Substitutions in an antibody Fv against a LysR-type helix-turn-helix domain

Target, an HTH LysR-type domain-containing protein from Actinomycetes: MSLTALRVFRAVAEQGTFTTAAASLGYTQSAVSRQIAAIERVAGAELLERRRDGVRLTAAGRVVMRCAAVVLDEIDATARELSGLPGEAGTVRLG

Starting Fv: VH: EVQLQQSGAELVRPGALVKLSCKASGFTFTSLDMHWVKQRPEQGLEWIGWINPGNGNTIYDPRFRGKASITADTSSNTAYLQLSSLTSEDAAVYYCATDDEDGTAPFLYWGQGTTLTVSA VL: DIQMTQSPSSLFASLGGKVTITCKASQDIDNNVAWFQHKPGKGPRLLIHYADELQPGIPSRFSGSGSGRDYSFSISNLEPEDIATYYCLQDLKGATFGGGTKLEIK

Backbone model:
């Protein structure tokens, strides 16, 4: 389960459509679709349900969303901590 | 079946402007990105940019900003590539392309290509 | 902007042999790489997407692999119809083709 897939999943759930999530991330719509397919394959379940007014989380989607929030927050906190280290300069790669 | 039908070959003079077209059928035009690609034998394939026909948003490769303008007309299911201030370096075959219907396989469908010749 | 550096620019190989082409992205593209075959007079043909997902109808002697920034594409049991130019493509952010690899077979 990649960090990119988790970030895409959160963006789709928050933004409500694949198109708006793609725009917010600077990704292609196809990249968003592939990342959602990848995380659903790892989860063994559909995480999003398509509707007329956008997408909704499934029950499995709500479980993964809790995990994604914790994982992504910890990764972002780690990156901030690393960039603040004295005497070190560099790019922190997340992903 | 997805089909991308491109406009015919163009012969234009340096400094002119040309507008190429790509008519789509067999899918929902507003649901998938439409790409434009330039092909010169010695330079290979170069992505120009894409448009989301549903909202009109575009992204361009920096090398084509100021050269290319991509638009779409949802009433005719047609994407357009406009090239301005033409030079010999713009002479190429231009393709339109789009993804598969579920959005996972990129650049799955291609138009037949439009040859652009630039001569005095 | 994401750059794709494809190597080599040309290749000579023997029928029945194996060749490998590489692409390196300027940043992580998380398997958002596709491989295309391009023959003169035809539009490009998608062979592989998402680094290693073989398109339907493409022979299994074509394969892809890689992760992060580094990706590879291989053809085994080379056949005469494999003479073509091959391209990688990233499509995570916009799209970028590699410079291409012209394959010739003796």
């Amino acid at each position: 389960m990649s960090l990119t897939a988790l970030r895409v999943f959160r963006a789709v759930a928050e933004q409500g459509t694949f198109t708006t999530a793609a725009a917010s991330l600077g990704y292609t719509q196809s990249a968003v679709s592939r990342q959602i397919a990848a995380i659903e394959r790892v989860a063994g379940a559909e995480l999003l349900e398509r509707r007329r007014d956008g997408v909704r989380l499934t029950a499995a989607g709500r479980v993964v969303m809790r995990c994604a929030a914790v994982v992504l927050d910890e990764i972002d906190a780690t990156a901030r901590e690393l960039s603040g280290l004295p005497g070190e300069a560099g790019t922190v790669r997340l992903g | 079946e997805v089909q991308l039908q491109q406009s015919g070959a163009e012969l234009v003079r340096p400094g002119a402007l040309v507008k190429l077209s790509c008519k789509a059928s067999g899918f929902t035009f507003t649901s998938l990105d439409m790409h434009w690609v330039k092909q010169r034998p010695e330079q290979g394939l170069e992505w120009i940019g894409w448009i989301n026909p549903g909202n009109g948003n575009t992204i361009y490769d920096p090398r084509f900003r100021g050269k290319a303008s991509i638009t779409a007309d949802t009433s005719s299911n047609t994407a357009y590539l406009q090239l301005s201030s033409l030079t010999s370096e713009d002479a190429a075959v231009y393709y339109c392309a789009t993804d598969d219907e579920d959005g996972t396989a990129p650049f799955l469908y291609w138009g037949q290509g439009t040859t652009l010749t630039v001569s005095a | 902007d994401i750059q794709m550096t494809q190597s080599p620019s040309s290749l000579f190989a023997s029928l029945g042999g194996k060749v490998t082409i590489t692409c390196k992205a300027s940043q992580d593209i998380d398997n958002n790489v596709a491989w295309f075959q391009h023959k003169p007079g035809k539009g490009p043909r998608l062979l592989i997407h998402y680094a290693d997902e073989l398109q339907p109808g493409i022979p299994s002697r074509f394969s892809g692999s890689g992760s992060g920034r580094d990706y590879s594409f291989s053809i085994s049991n080379l056949e005469p119809e494999d003479i073509a130019t091959y391209y990688c493509l990233q499509d995570l952010k916009g799209a970028t083709f590699g410079g291409g690899t012209k394959l010739e077979i003796k």

The site comprises target T4, the loop G26 to T28, and the helical residues Q29, S30, A31, S33, R34, Q35, A37, A38 and R41. Numbering runs sequentially along each chain, not by an antibody scheme. All structures and outcomes here come from prediction, with nothing measured in an assay. Each round modifies the incumbent, the best design so far, and is compared with it.

1. The first substitution is L to D at light-chain position 92, in CDR-L3. The leucine packs against target Y27 and shares a backbone hydrogen bond with T28. The variant comes out far behind in the prediction and is dropped. No reliable pose emerges, perhaps because a short, charged side chain makes a poor partner for the aromatic ring.

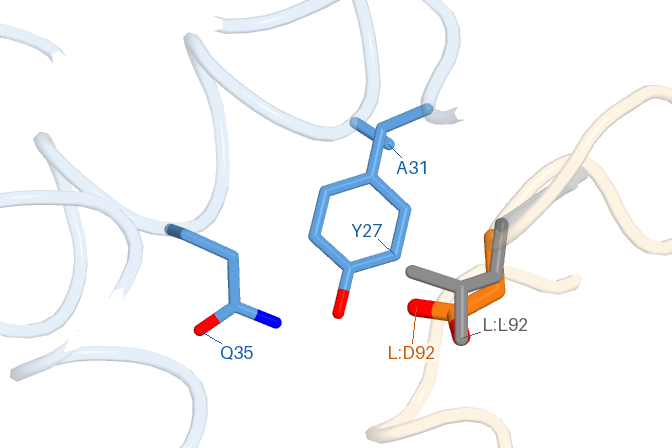
Light-chain L to D at position 92, with the old side chain gray, the new one orange, and target Y27, A31 and Q35 blue. Only one of the repeated predictions is pictured each time, with dashes for its possible hydrogen bonds; the discussion ignores those that don't recur across predictions.

2. Next is G to N at heavy-chain position 103, in CDR-H3, where the backbone hydrogen-bonds to target S30. The prediction puts the two about level, so the incumbent stays. Asparagine only grazes target Q29, S30, S33 and R34, and heavy-chain T104 stops packing on R34. A side chain seems to fit here, but this one adds little.

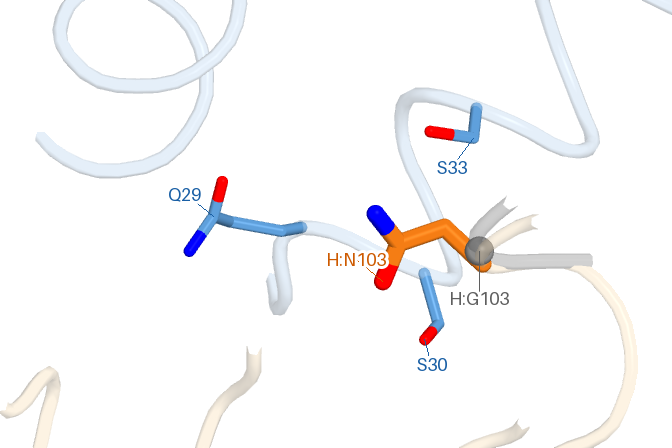
Heavy-chain G to N at position 103, with target Q29, S30 and S33.

3. Two light-chain substitutions come together: D to Q at position 30 and G to L at position 94. The aspartate, in CDR-L1, hydrogen-bonds to target S2 and Q35 and packs on T4; the glycine, in CDR-L3, just brushes T28. The pair comes out ahead in the prediction, and both are kept. Glutamine gives up S2, retains T4 and the backbone bond to Q35, and adds packing and a hydrogen bond with Y27, while leucine still hardly meets T28. Elsewhere, heavy-chain T104 gains packing on target S33, light-chain N32 packs on A31, and light-chain Y50 hydrogen-bonds to Q35. Glutamine's longer reach may help, but neither substitution is tested alone.

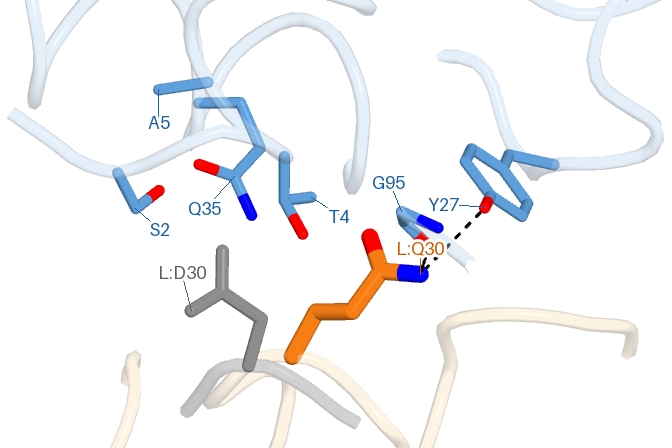
Light-chain D to Q at position 30, with target residues including S2, T4, Y27 and Q35.

4. This round tries D to P at light-chain position 91, in CDR-L3. The aspartate forms a salt bridge with target R34 and a backbone hydrogen bond to T28. Proline lands far behind in the prediction and is discarded. The model finds no convincing pose, plausibly because proline removes the charge pairing and also constrains the loop.

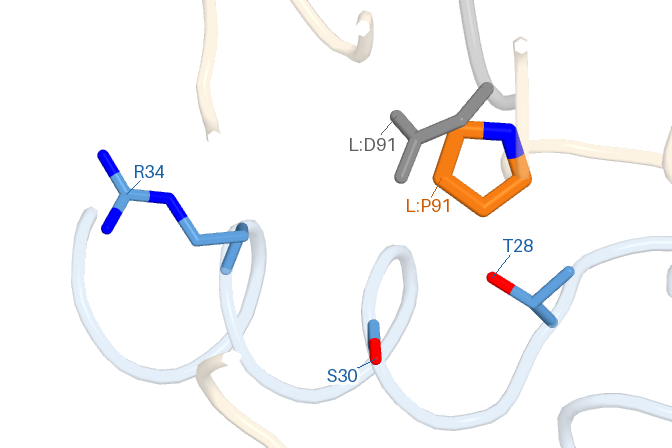
Light-chain D to P at position 91, with target T28, S30 and R34.

5. The light chain takes E to L at position 53 and L to Y at position 92. The glutamate, in CDR-L2, forms a salt bridge with target R41, and the leucine contacts Y27 and T28. Together they fall far behind in the prediction, and neither is kept. With no trustworthy pose, the lost charge pair and the extra bulk beside Y27 both remain possible causes.

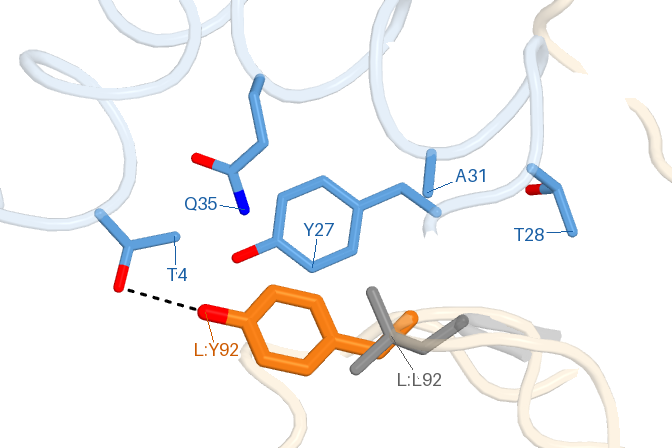
Light-chain L to Y at position 92, with target T4, Y27, T28, A31 and Q35.

6. Here it is G to K at heavy-chain position 103, replacing the glycine whose backbone bonds to target S30. Lysine comes out ahead in the prediction and joins the incumbent. It packs on S30, although heavy-chain T104 loses its packing on S33. The long aliphatic stem probably supplies contact that glycine and the shorter asparagine cannot; no salt bridge appears.

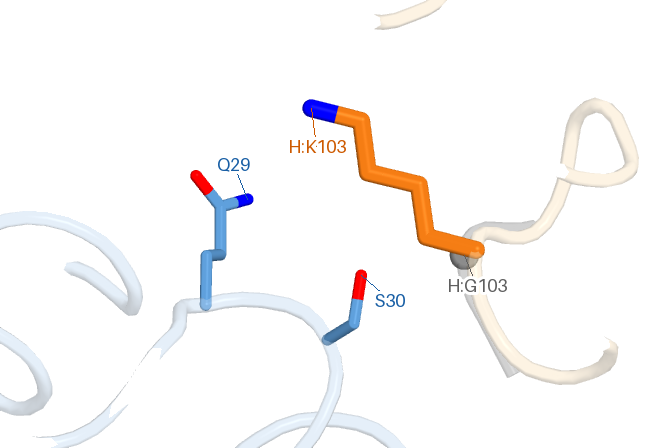
Heavy-chain G to K at position 103, with target Q29 and S30.

7. The substitution is D to S at light-chain position 91, the residue that engages target R34 and T28. In the prediction it ends up far behind, so aspartate stays. Again there is no dependable pose. Serine lacks proline's backbone constraints, which points to the missing carboxylate as the shared problem.

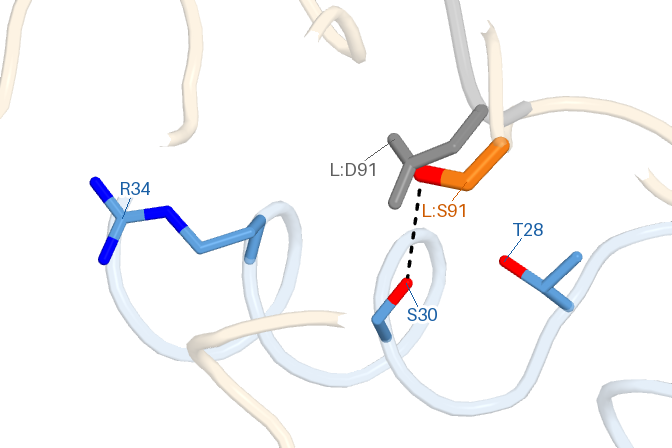
Light-chain D to S at position 91, with target T28, S30 and R34.

8. Now comes Y to L at light-chain position 50, in CDR-L2. The tyrosine lies against target R34 and A38 and hydrogen-bonds to Q35. The prediction places leucine far behind, and it is rejected. Only the R34 packing survives, suggesting that a branched side chain cannot cover this stretch of helix as a flat ring does.

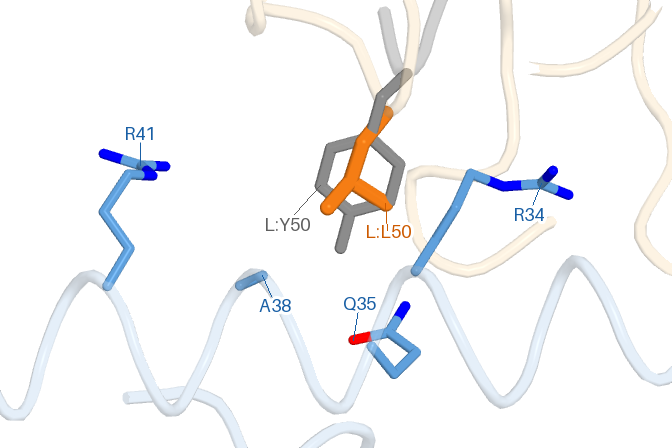
Light-chain Y to L at position 50, with target R34, Q35, A38 and R41.

9. This round makes N to E at light-chain position 32, in CDR-L1, where asparagine packs on target A31 and hydrogen-bonds to R34. The variant comes out far behind in the prediction and is set aside. Its own contacts look attractive: packing on A31 and R34, a salt bridge with R34 and a hydrogen bond to Q35. However, heavy-chain T104 loses its R34 packing and light-chain Q30 its bond to Y27, so the longer side chain may unsettle its neighbors.

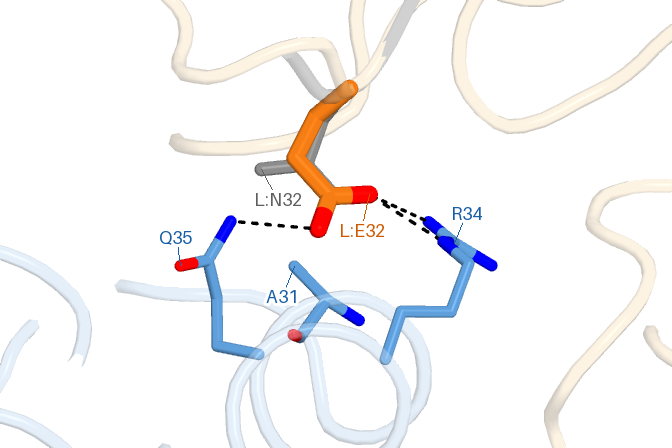
Light-chain N to E at position 32, with target A31, R34 and Q35.

10. The change is Y to F at light-chain position 50, where tyrosine touches target R34, Q35 and A38. Phenylalanine moves ahead in the prediction and is carried forward. It packs on R34 and A38 without the Q35 hydrogen bond. Taken with leucine, this suggests the ring is what matters, though the contacts do not explain why losing the hydroxyl helps.

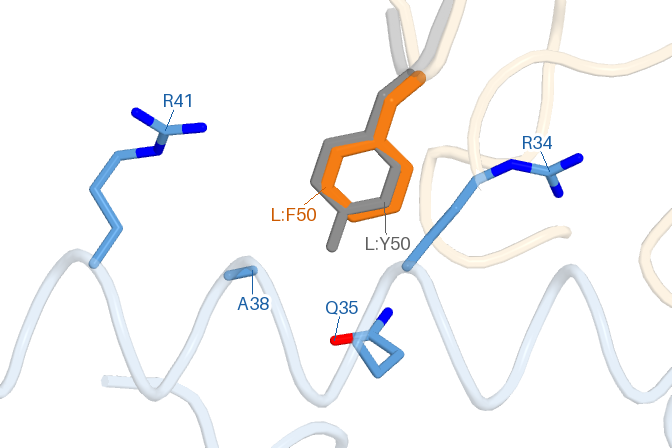
Light-chain Y to F at position 50, with target R34, Q35, A38 and R41.

11. The light chain receives E to D at position 53 and D to N at position 91. In this incumbent the glutamate only skims target R41, while the aspartate holds R34 and T28. The combination trails far behind in the prediction, leaving the incumbent unchanged. No credible pose is found. Neutralizing position 91 would fit the earlier results, but shortening position 53 could contribute.

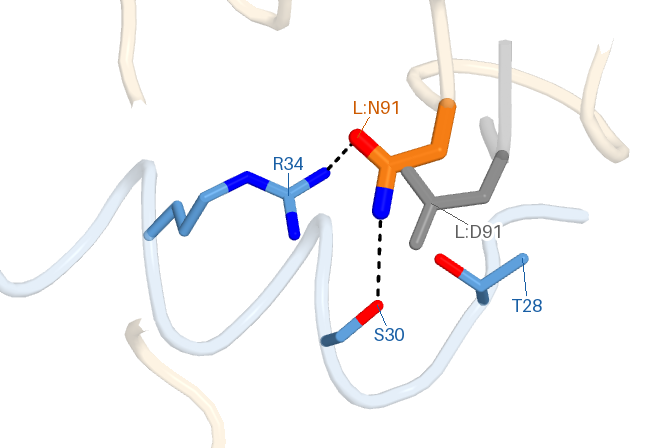
Light-chain D to N at position 91, with target T28, S30 and R34.

12. Next comes T to L at heavy-chain position 104, in CDR-H3. Threonine packs on target R34 and bonds to it through the backbone. The prediction has leucine ahead, making this the new incumbent. The backbone bond remains, and packing now spans S33, R34 and A37. A larger nonpolar side chain likely covers this helix face more fully.

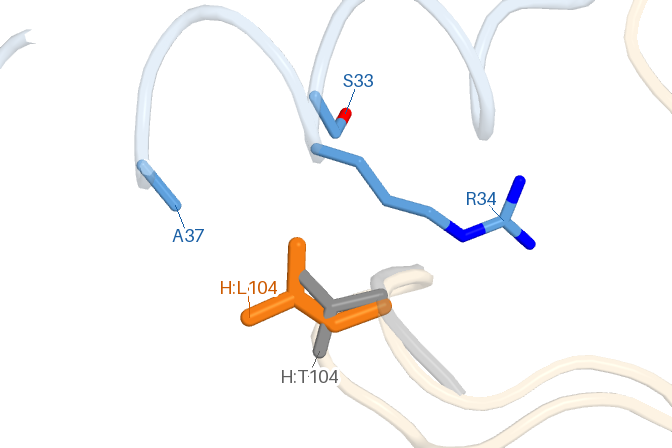
Heavy-chain T to L at position 104, with target S33, R34 and A37.

13. The same spot then takes L to S at heavy-chain position 104, replacing the leucine that rests on target S33, R34 and A37. Serine comes out behind in the prediction, so leucine stays. Only the backbone bond to R34 is left, and heavy-chain K103 shifts its packing from target Q29 to S30. This supports the inference that nonpolar bulk helps at 104.

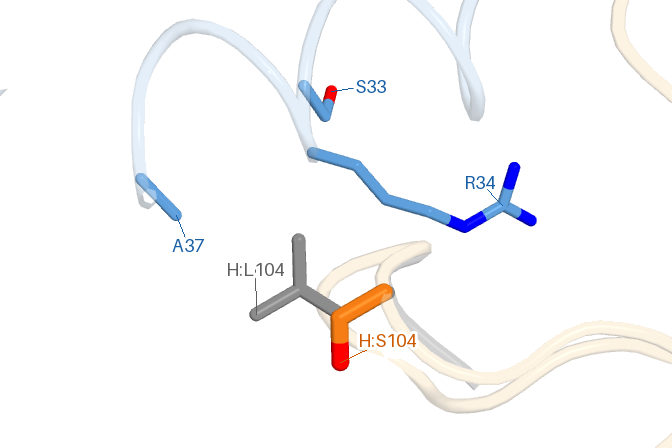
Heavy-chain L to S at position 104, with target S33, R34 and A37.

14. This round combines Q to L at light-chain position 30 with D to W at light-chain position 91. The glutamine contacts target T4, Y27 and Q35, and the aspartate R34 and T28. The result is far behind in the prediction, and both are dropped. The pose is too uncertain to read. Losing the aspartate could be enough, so little can be concluded about leucine at 30.

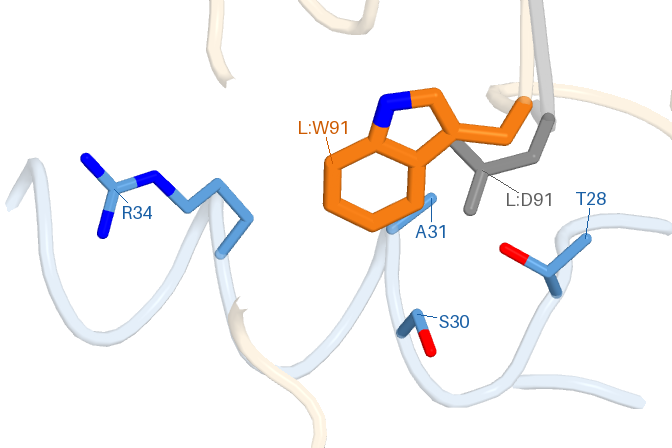
Light-chain D to W at position 91, with target T28, S30, A31 and R34.

15. Both chains change, with K to S at heavy-chain position 103 and Q to T at light-chain position 30. The lysine packs on target Q29 and bonds to S30 through the backbone; the glutamine reaches T4, Y27 and Q35. The prediction leaves this pair far behind, and neither is adopted. Serine makes no lasting contact, while threonine holds T4 and Q35 but misses Y27. Packing also disappears between heavy-chain L104 and target A37, heavy-chain P106 and R34, and light-chain N32 and A31. Shorter side chains may loosen the interface, but their effects cannot be separated.

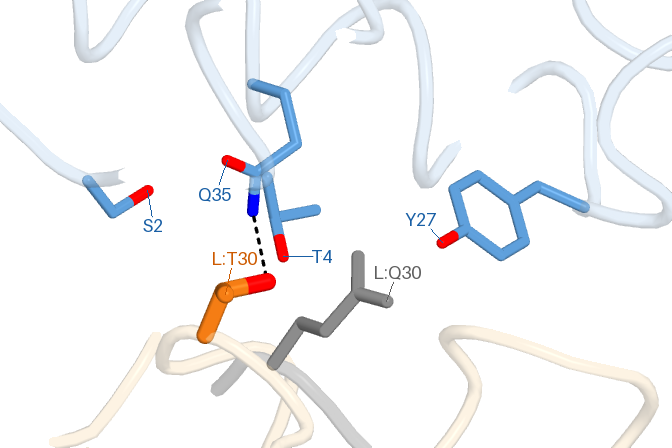
Light-chain Q to T at position 30, with target S2, T4, Y27 and Q35.

16. The substitution is N to I at light-chain position 32, which packs on target A31 and hydrogen-bonds to R34. Isoleucine comes out far behind in the prediction, so asparagine is retained. It packs on R34 and Q35 but makes no hydrogen bond. Heavy-chain K103 and light-chain Q30 lose their backbone bonds to target S30 and Q35, respectively, and heavy-chain L104 leaves A37. Like glutamate, it seems to disturb a closely fitted arrangement.

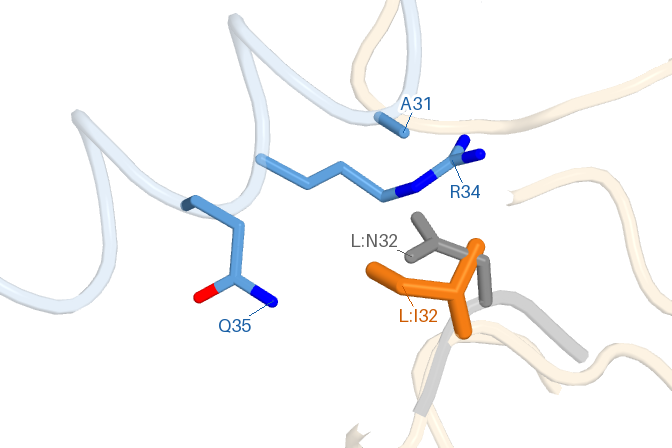
Light-chain N to I at position 32, with target A31, R34 and Q35.

The best design overall is the incumbent from round 12, carrying heavy-chain K103 and L104 and light-chain Q30, F50 and L94. It comes out far ahead of the start in the prediction, with a confidently modelled interface.

Final Fv: VH: EVQLQQSGAELVRPGALVKLSCKASGFTFTSLDMHWVKQRPEQGLEWIGWINPGNGNTIYDPRFRGKASITADTSSNTAYLQLSSLTSEDAAVYYCATDDEDKLAPFLYWGQGTTLTVSA VL: DIQMTQSPSSLFASLGGKVTITCKASQDIQNNVAWFQHKPGKGPRLLIHFADELQPGIPSRFSGSGSGRDYSFSISNLEPEDIATYYCLQDLKLATFGGGTKLEIK

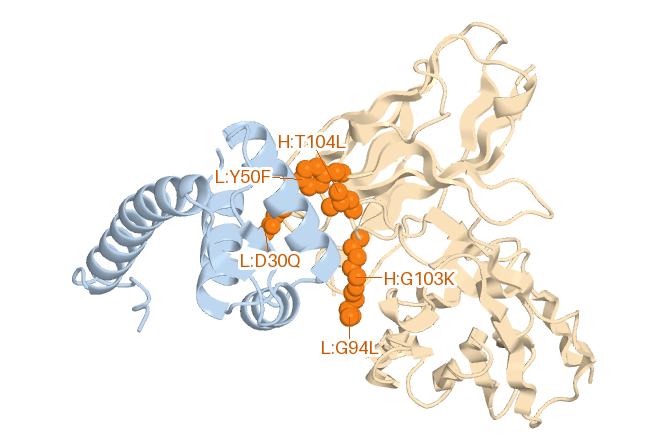
The final complex, with the target pale blue, the binder pale orange, and side chains that differ from the start as orange spheres.

The predictions favor a binder built around target R34, with an aspartate at light-chain 91 for the salt bridge, a compact amide at light-chain 32, and a phenylalanine at light-chain 50 that also covers A38. On the heavy chain, they favor leucine at 104 across target S33, R34 and A37, the long lysine at 103 beside Q29 and S30, and P106 remains packed on R34. Around target Y27, they favor leucine at light-chain 92 and, less certainly, glutamine at light-chain 30. Light-chain K93 also packs on Y27, and light-chain E53 pairs with target R41, but neither is tested alone.

The predictions argue against removing the carboxylate at light-chain 91, putting one at light-chain 92, losing the ring at light-chain 50, or shrinking heavy-chain 104. They also disfavor glutamate or isoleucine at light-chain 32, where new local contacts come with losses elsewhere in the interface.